Side-chain changes in a minibinder against an Archangium hemerythrin domain

The binder covered a helical surface of its target, a hemerythrin domain-containing protein from Archangium, where exposed leucines and histidines lay among charged side chains. All structures and outcomes here were computed from models of the interface, and none was measured.

Target sequence, possibly one domain of the full protein: MMLDENKMNVLAQHHMLRELLVNVGELARQVAEGDAAHAEMLRDGARQLTRGLLNHMADEERFLEEMAREGQAPAAEHLAALQHNHAHQREIIASIQARLEGVHATKRLGELVEALTHAVILDMEHEEESLFGTPAQPLAPDEGARVAFARA

Starting binder, 89 residues: MREREERKKEKKREYKEEIEEKIEKQKKHLKDIPELLRRLLKLLKDFNPDDVDPDDVEEEILLAEATFRTFIRAAKKIIKLAIKYRRLR

Co-folded model of the target and the binder:
Amino acid sequence: MMLDENKMNVLAQHHMLRELLVNVGELARQVAEGDAAHAEMLRDGARQLTRGLLNHMADEERFLEEMAREGQAPAAEHLAALQHNHAHQREIIASIQARLEGVHATKRLGELVEALTHAVILDMEHEEESLFGTPAQPLAPDEGARVAFARA
Amino acid sequence: MREREERKKEKKREYKEEIEEKIEKQKKHLKDIPELLRRLLKLLKDFNPDDVDPDDVEEEILLAEATFRTFIRAAKKIIKLAIKYRRLR
């Protein structure tokens, strides 16, 4: 069923996001602490991360809309938490994207990106515990994951 | 019986490892939170819209909010994991 396939795609995106979040978060931490040598790598990683997160959130929201259309909407408190978390992520992403468009001090970019990665990790844990569940077996890269990051 | 005990031991180890990992990440936030709070309080105390970039103030508030929220949520998760760990006794 299309609903099950969309759920598996979202969970596969969580798996791929975790690796990106760890790597970009580490770059962000180093830049926030004053290591300017990683600034260009952080800018590239932040572009990839924010674009992928926006696509990921849209896919999750679309999945939830389809659940509602099929009479399977999640509990109101879990849906409200996801919507609040996504609004919060979008606020942080907007600040990051604004700094990526200009020549600005890299320490603030590092601070914002690091804070984003920490928030997203917790949000994904909540979604897996409350909304989507954990896959019965590990997802393979070629098992129908819609990779939000395929387009740079 | 033996298989059940091995699964219980493995799950208990997983909880403990997750708890320790999350605590380690929170130690960094304990160092950062006082500084972020000090920066926020100073910005608000000395705020003058004619002399300050409001976008910079908005970013400082957003950063503080994101950091405080993440810390509290992580602490709640650590407590929930500790309860699960103790229940496997």
């Amino acid at each position: 069923m299309m609903l099950d396939e969309n759920k598996m795609n979202v969970l596969a995106q969580h798996h791929m996001l975790r690796e990106l979040l760890v790597n970009v978060g580490e770059l962000a931490r180093q830049v926030a602490e004053g290591d300017a040598a990683h600034a260009e790598m952080l800018r590239d990683g932040a572009r990839q991360l924010t674009r992928g997160l926006l696509n990921h959130m849209a896919d999750e929201e679309r999945f939830l809309e389809e659940m509602a259309r099929e009479g399977q909407a999640p509990a109101a408190e879990h849906l409200a938490a996801l919507q609040h978390n996504h609004a919060h992520q979008r606020e942080i992403i907007a600040s990051i994207q604004a700094r990526l468009e200009g020549v600005h001090a890299t320490k603030r970019l590092g601070e914002l990106v690091e804070a984003l990665t920490h928030a997203v990790i917790l949000d994904m844990e909540h979604e897996e515990e409350s909304l989507f569940g954990t896959p019965a077996q590990p997802l393979a890269p070629d098992e129908g994951a819609r990779v939000a990051f395929a387009r740079a | 019986m033996r298989e059940r005990e091995e699964r219980k031991k493995e799950k208990k180890r997983e909880y403990k490892e997750e708890i320790e990992e999350k605590i380690e990440k929170q130690k960094k936030h304990l160092k950062d939170i006082p500084e972020l709070l000090r920066r926020l309080l100073k910005l608000l105390k000395d705020f003058n819209p004619d002399d300050v970039d409001p976008d910079d103030v908005e970013e400082e508030i957003l950063l503080a909010e994101a950091t405080f929220r993440t810390f509290i949520r992580a602490a709640k998760k650590i407590i929930k994991l500790a309860i699960k760990y103790r229940r496997l006794r």

The binder's second helix ran across the target's Ile92, Leu112 and Leu122, with salt bridges toward either end. Its first helix reached the target's Arg29, Glu111, Glu114, His118 and Glu125. Each design was made from, and compared with, the parent sequence, meaning the best binder up to that point.

Design 1. Following T70I, the target was predicted to be bound far more weakly than by the parent sequence. The binder's Thr70, in the second helix, had rested against the target's His118 and Leu122. With isoleucine, no reliable complex could be modelled. The larger branched side chain, lacking a hydroxyl, may have fitted poorly there. The change was dropped.

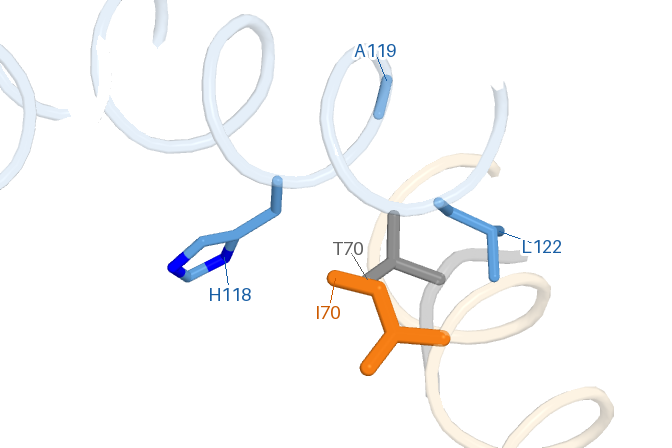
T70I beside the target's His118, Ala119 and Leu122, with the old side chain gray, the new one orange and target residues blue. These views use one predicted model apiece and draw its polar contacts as dashes; the text follows the consensus of the predictions, so the two can differ.

Design 2. Where K22E and K28I were made, predicted affinity fell sharply. In the binder's first helix, Lys22 had paired with the target's Glu125, while Lys28 had paired with Glu114 and touched Arg29. The variant had no dependable placement. Reversing one positive charge and removing another probably suited these acidic partners badly, though the two effects could not be separated. Neither change was kept.

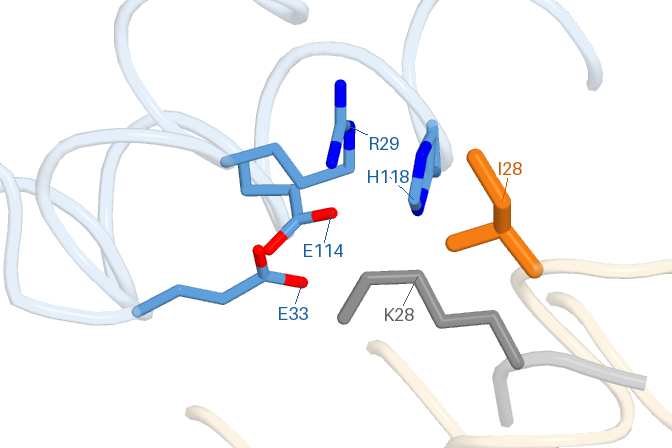
K28I with the target's Arg29, Glu33, Glu114 and His118.

Design 3. For K28Q with E60Y, the predicted outcome was a loss of affinity. The binder's Gln28 held no lasting contact, and Tyr60 replaced a salt bridge to the target's Arg108 with a hydrogen bond and packing. The binder shifted, making new contacts with the target's His118, Leu122 and Glu125 but losing the salt bridges from its own Lys22 and Arg39. The gains apparently did not offset the lost charge pairs, and the parent sequence stood.

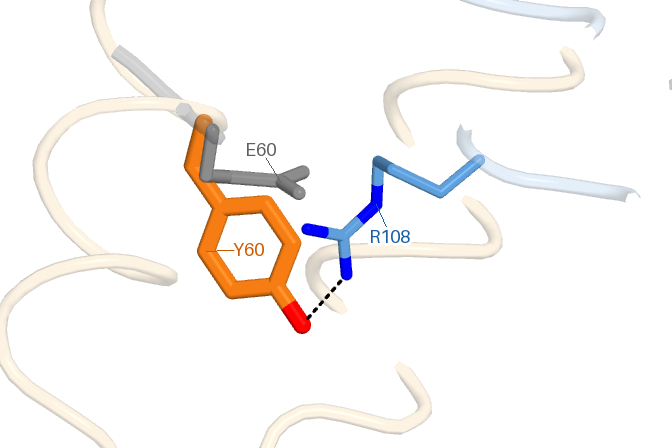
E60Y next to the target's Arg108.

Design 4. With K28V and H29I, the modelled interaction was strongly disfavored. The binder's Lys28 had bridged to the target's Glu114, and its His29 had leaned on and hydrogen-bonded to the target's His118. Hydrocarbon side chains could supply neither polar bond, but without a trustworthy complex the cause stayed uncertain. Both were discarded.

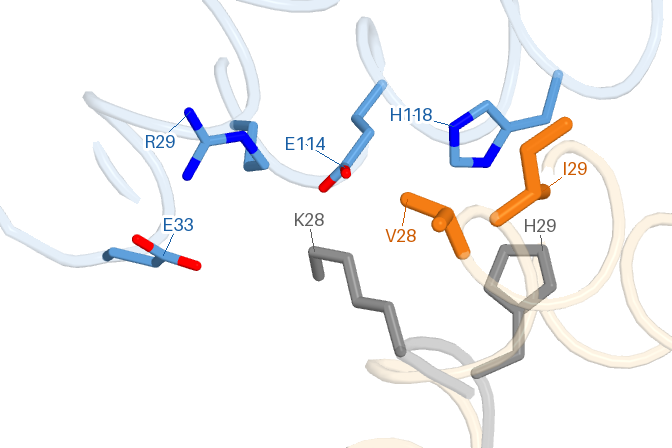
K28V and H29I laid onto the earlier design's pose, with the target's Arg29, Glu33, Glu114 and His118.

Design 5. Our calculations indicated that R39S with E59D disfavored complex formation. The binder's Ser39 lost the salt bridge that arginine had made with the target's Glu111. Glu59 had paired with both Arg99 and Arg108 on the target, whereas the shorter Asp59 kept only Arg99 and hydrogen-bonded to Ser95. The binder's Leu63 also came away from the target's Leu112. Reach plausibly mattered at either changed position, and neither change was retained.

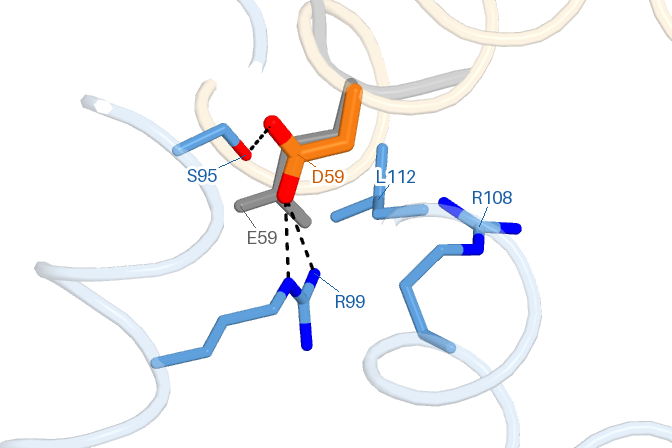
E59D among the target's Ser95, Arg99, Arg108 and Leu112.

Design 6. Following R39N, the target was expected to be bound less well. The binder's Arg39, in the first helix, had paired with the target's Glu111 despite lying near the like-charged Arg108. Asparagine made no persistent contact, and the binder's Asp56 lost its bridge to the target's Arg99. The attraction to Glu111 seemed to be worth more than relief from repulsion, and arginine stayed.

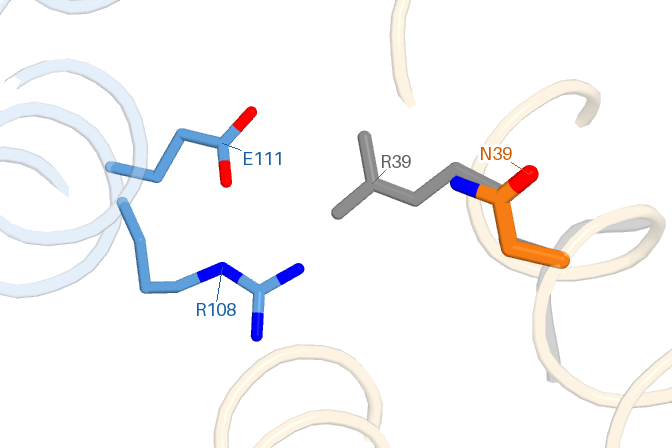
R39N near the target's Arg108 and Glu111.

Design 7. Where R73Y was made, computed affinity dropped steeply. The binder's Arg73, in the second helix, had lain against the target's Leu122 and formed a salt bridge with Asp123. Tyrosine lacks both the charge and the flexible stem, which may explain why no credible binding arrangement emerged. It was set aside.

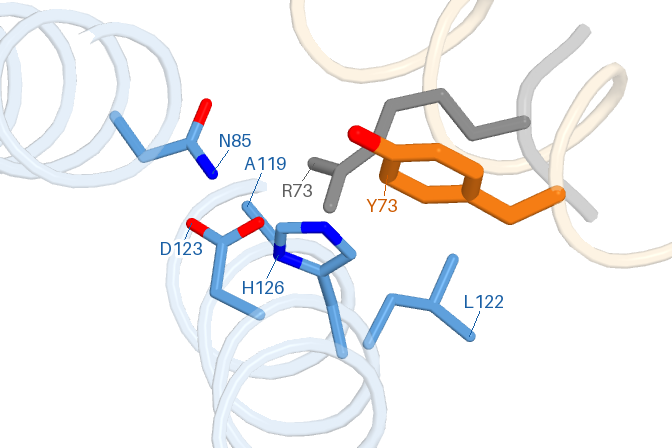
R73Y with the target's Asn85, Ala119, Leu122, Asp123 and His126.

Design 8. For R39A, the predicted outcome was a large loss of affinity. Alanine could not replace the binder's salt bridge to the target's Glu111, and the binder's position became uncertain. Every replacement of Arg39 had now fared worse, consistent with a need for a long, positive side chain, although the contacts did not explain why alanine cost most. The parent sequence was unchanged.

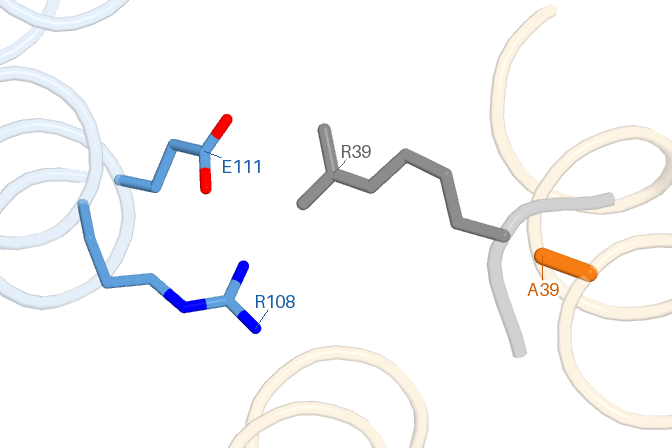
R39A near the target's Arg108 and Glu111.

Design 9. With T70N, the modelled interaction was favored. The binder's Asn70 kept threonine's contacts with the target's His118 and Leu122, added Ala119, and hydrogen-bonded to the backbone of Ala115. In the first helix, the binder's Lys28 and His29 gained hydrogen bonds to the target's Arg29, and Asp32 gained a salt bridge to it. An amide that could both fit closely and donate to the backbone probably offered what isoleucine had not. This became the parent sequence.

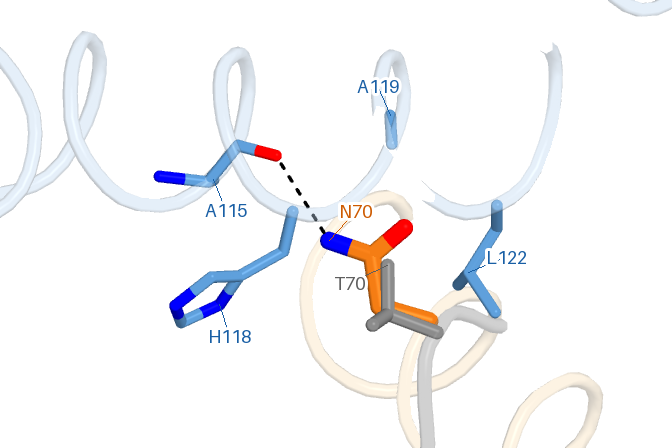
T70N with the target's Ala115, His118, Ala119 and Leu122.

Design 10. Our calculations indicated that H29E with A66M strongly disfavored complex formation. The binder's His29 had hydrogen-bonded to the target's Arg29 and His118, and its Ala66 had just grazed the target's His88, Ile92 and Ala115. No reliable complex remained to inspect. Methionine may have crowded the space between the helices, or glutamate may have been repelled by the target's Glu114. Neither was carried forward.

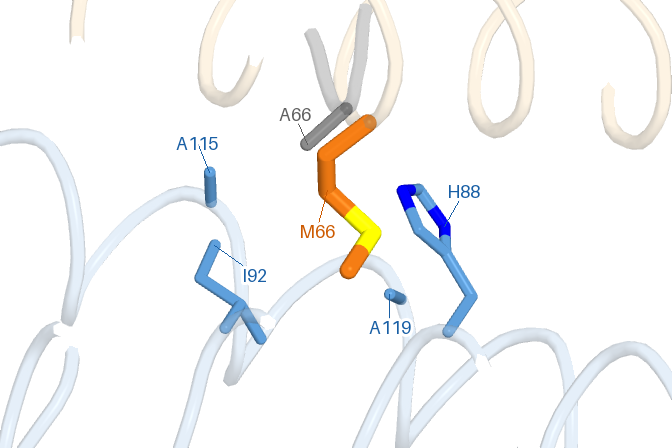
A66M facing the target's His88, Ile92, Ala115 and Ala119.

Design 11. Following E59R and R73Y, the target was predicted to be bound much less well. The binder's Glu59 had bridged the target's Arg99 and Arg108 and hydrogen-bonded to Ser95, so arginine would have brought positive charge into an already positive patch. Tyr73 again removed the charge that paired with the target's Asp123. The binder could not be placed with assurance, and both changes were dropped.

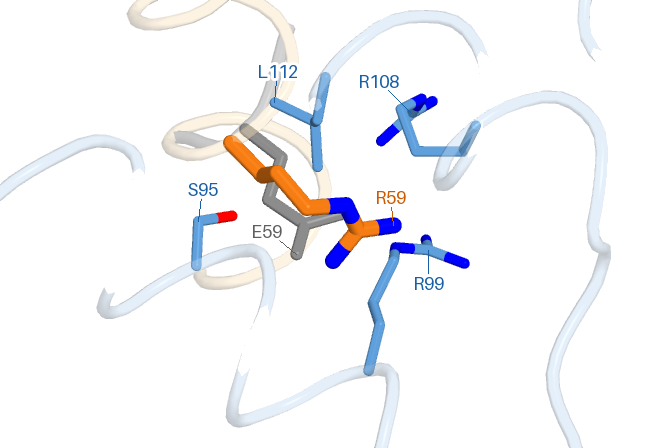
E59R laid onto the earlier design's pose, with the target's Ser95, Arg99, Arg108 and Leu112.

Design 12. Where E59Y and N70D were made, predicted affinity declined greatly. Tyrosine removed the binder's negative charge between the target's Arg99 and Arg108. Aspartate, though shaped like asparagine, could not donate a hydrogen bond to the backbone of the target's Ala115. Either might have accounted for the lack of a dependable complex, and the parent sequence stood.

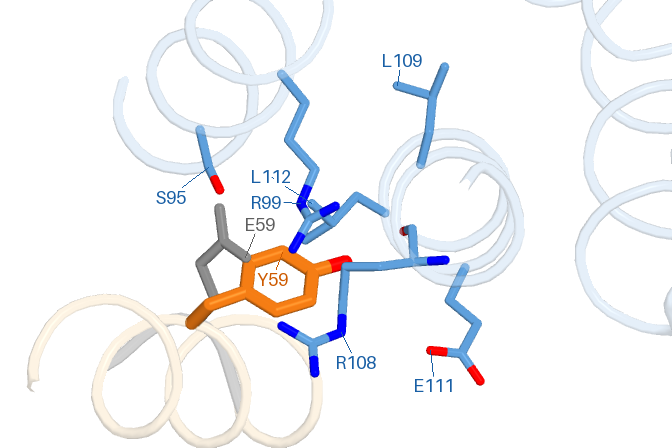
E59Y laid onto the earlier design's pose, with the target's Ser95, Arg99, Arg108, Leu109, Glu111 and Leu112.

Design 13. For K22R with H29V, the predicted outcome was a gain of affinity. The binder's Arg22 preserved the salt bridge to the target's Glu125. Val29 gave up histidine's hydrogen bonds and only brushed the target's His118, while the binder's Asp56 lost its bridges to the target's Arg99 and Arg108. These contacts did not explain the gain, and neither change was tested alone. Both joined T70N in the new parent sequence.

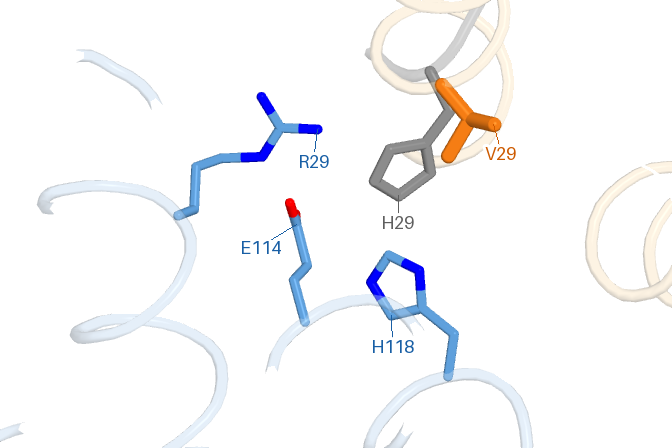
H29V with the target's Arg29, Glu114 and His118.

Design 14. With R69S and N70V, the modelled interaction was heavily disfavored. The binder's Arg69 had hydrogen-bonded to the target's Asn85 and lain against His88, but serine engaged neither. Val70 still touched the target's His118, Ala119 and Leu122, without the backbone bond to Ala115. The binder's Glu59 also lost contact with the target's Ser95 and Leu112. As with Ile70, hydrophobic contact seemed insufficient, though Ser69 may have shared the cost. Neither was kept.

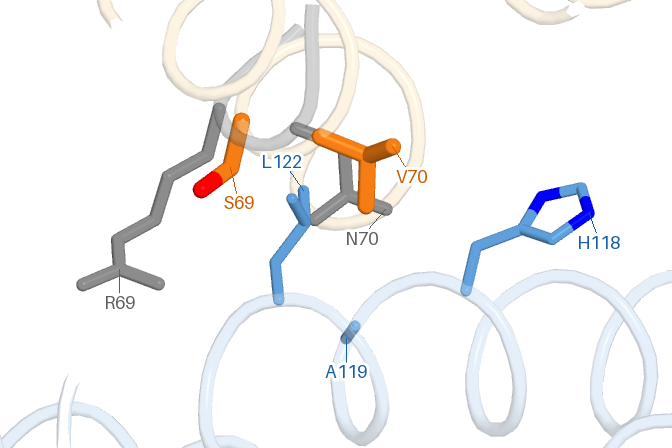
N70V and R69S, with the old binder laid onto the new pose beside the target's His118, Ala119 and Leu122.

Design 15. Our calculations indicated that D32Q was roughly neutral toward complex formation. The binder's Asp32, in the first helix, had paired with the target's Arg29 while sitting near the like-charged Glu114. Glutamine surrendered that salt bridge but hydrogen-bonded to Glu114, apparently an even trade. The parent sequence retained aspartate.

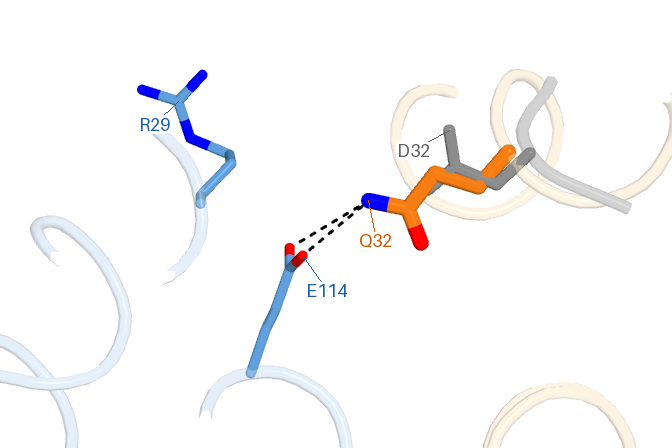
D32Q with the target's Arg29 and Glu114.

Design 16. Following K28M and R73Y, the target was expected to be bound more weakly. The binder's Met28 settled against the target's Arg29, which lysine by then only skimmed, and the binder's Arg69 gained a hydrogen bond to the target's His88. Tyr73, however, made only glancing contact with the target's Asn85, Leu122 and Asp123. Given design 7, its lost salt bridge and packing were the likelier cause. Both changes were discarded.

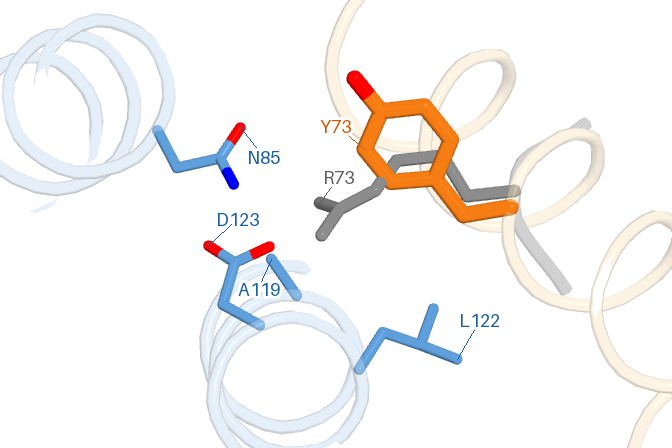
R73Y with the target's Asn85, Ala119, Leu122 and Asp123.

Design 17. Where L62A was made, computed affinity slipped. The binder's Leu62, in the second helix, had covered the target's Glu91 and Ile92, whereas alanine only grazed Ser95. The binder's Ala66 took up contact with Ile92, and Asp56 and Arg69 gained polar contacts, but Glu59 loosened its fit against the target's Ser95, Arg108 and Leu112. The neighbors apparently could not make up for leucine's bulk, so it stayed.

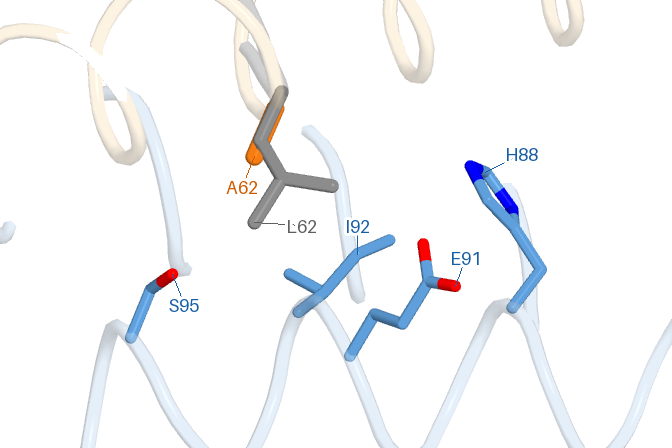
L62A with the target's His88, Glu91, Ile92 and Ser95.

Design 18. For R73V with K77H, the predicted outcome was a loss of affinity. The binder's Val73 still touched the target's Leu122 but lost the bridge to Asp123. His77 exchanged lysine's salt bridge to the target's Glu129 for faint contact with Glu125 and Glu129. The binder's Arg69 took over Asp123, and its Asp56 regained the target's Arg99, yet these shifts seemed not to replace the missing positive charges. Neither change was kept.

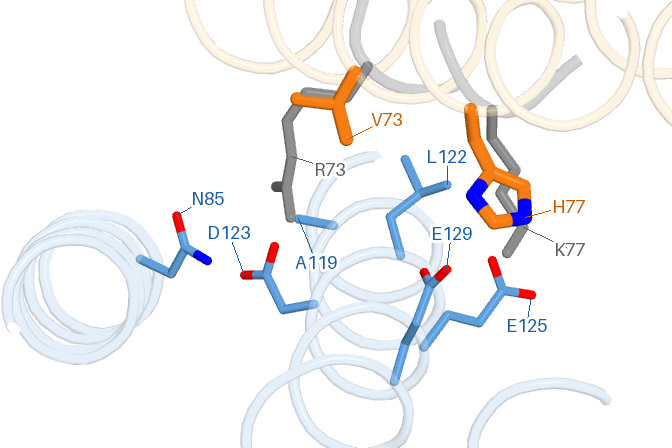
R73V and K77H with the target's Asn85, Ala119, Leu122, Asp123, Glu125 and Glu129.

Design 13 was the best overall, carrying K22R, H29V and T70N. It was predicted to bind far better than the starting binder, through a confidently modelled interface.

Final sequence: MREREERKKEKKREYKEEIEERIEKQKKVLKDIPELLRRLLKLLKDFNPDDVDPDDVEEEILLAEATFRNFIRAAKKIIKLAIKYRRLR

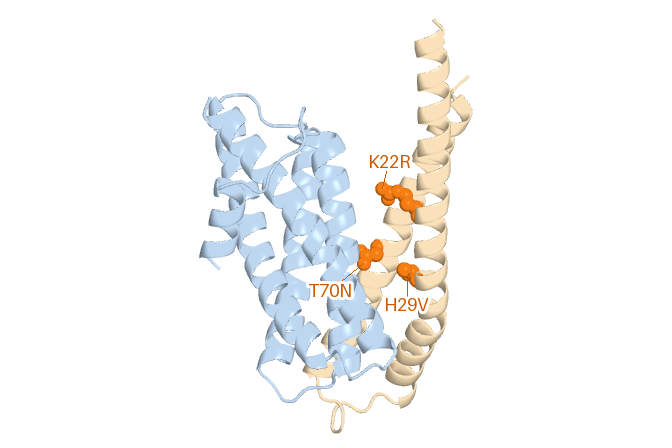
The final complex, with the target pale blue, the binder pale orange and side chains that differ from the start shown as orange spheres.

The predictions favored a binder whose second helix carried most of the interface. At binder position 70, they preferred asparagine, a neutral hydrogen-bond donor to the backbone of the target's Ala115 that also fitted against His118, Ala119 and Leu122. Position 62 suited leucine, covering the target's Ile92, with the untested Leu63 alongside on the target's Leu112.

Around this center, the predictions favored long side chains of complementary charge. The clearest cases were the binder's Arg39 for the target's Glu111, and Arg73 for Asp123 and Leu122. Evidence from paired changes also supported the binder's Glu59 and Glu60 at the target's Arg99 and Arg108, Arg69 at Asn85 and His88, Lys77 at Glu129, and a positive residue 22 at Glu125. Binder position 32 accepted aspartate or glutamine, and position 29 accepted valine alongside Arg22.

The models argued against branched hydrophobic residues at binder position 70, shrinking Leu62, and replacing the salt-bridging charges with short, aromatic or oppositely charged side chains.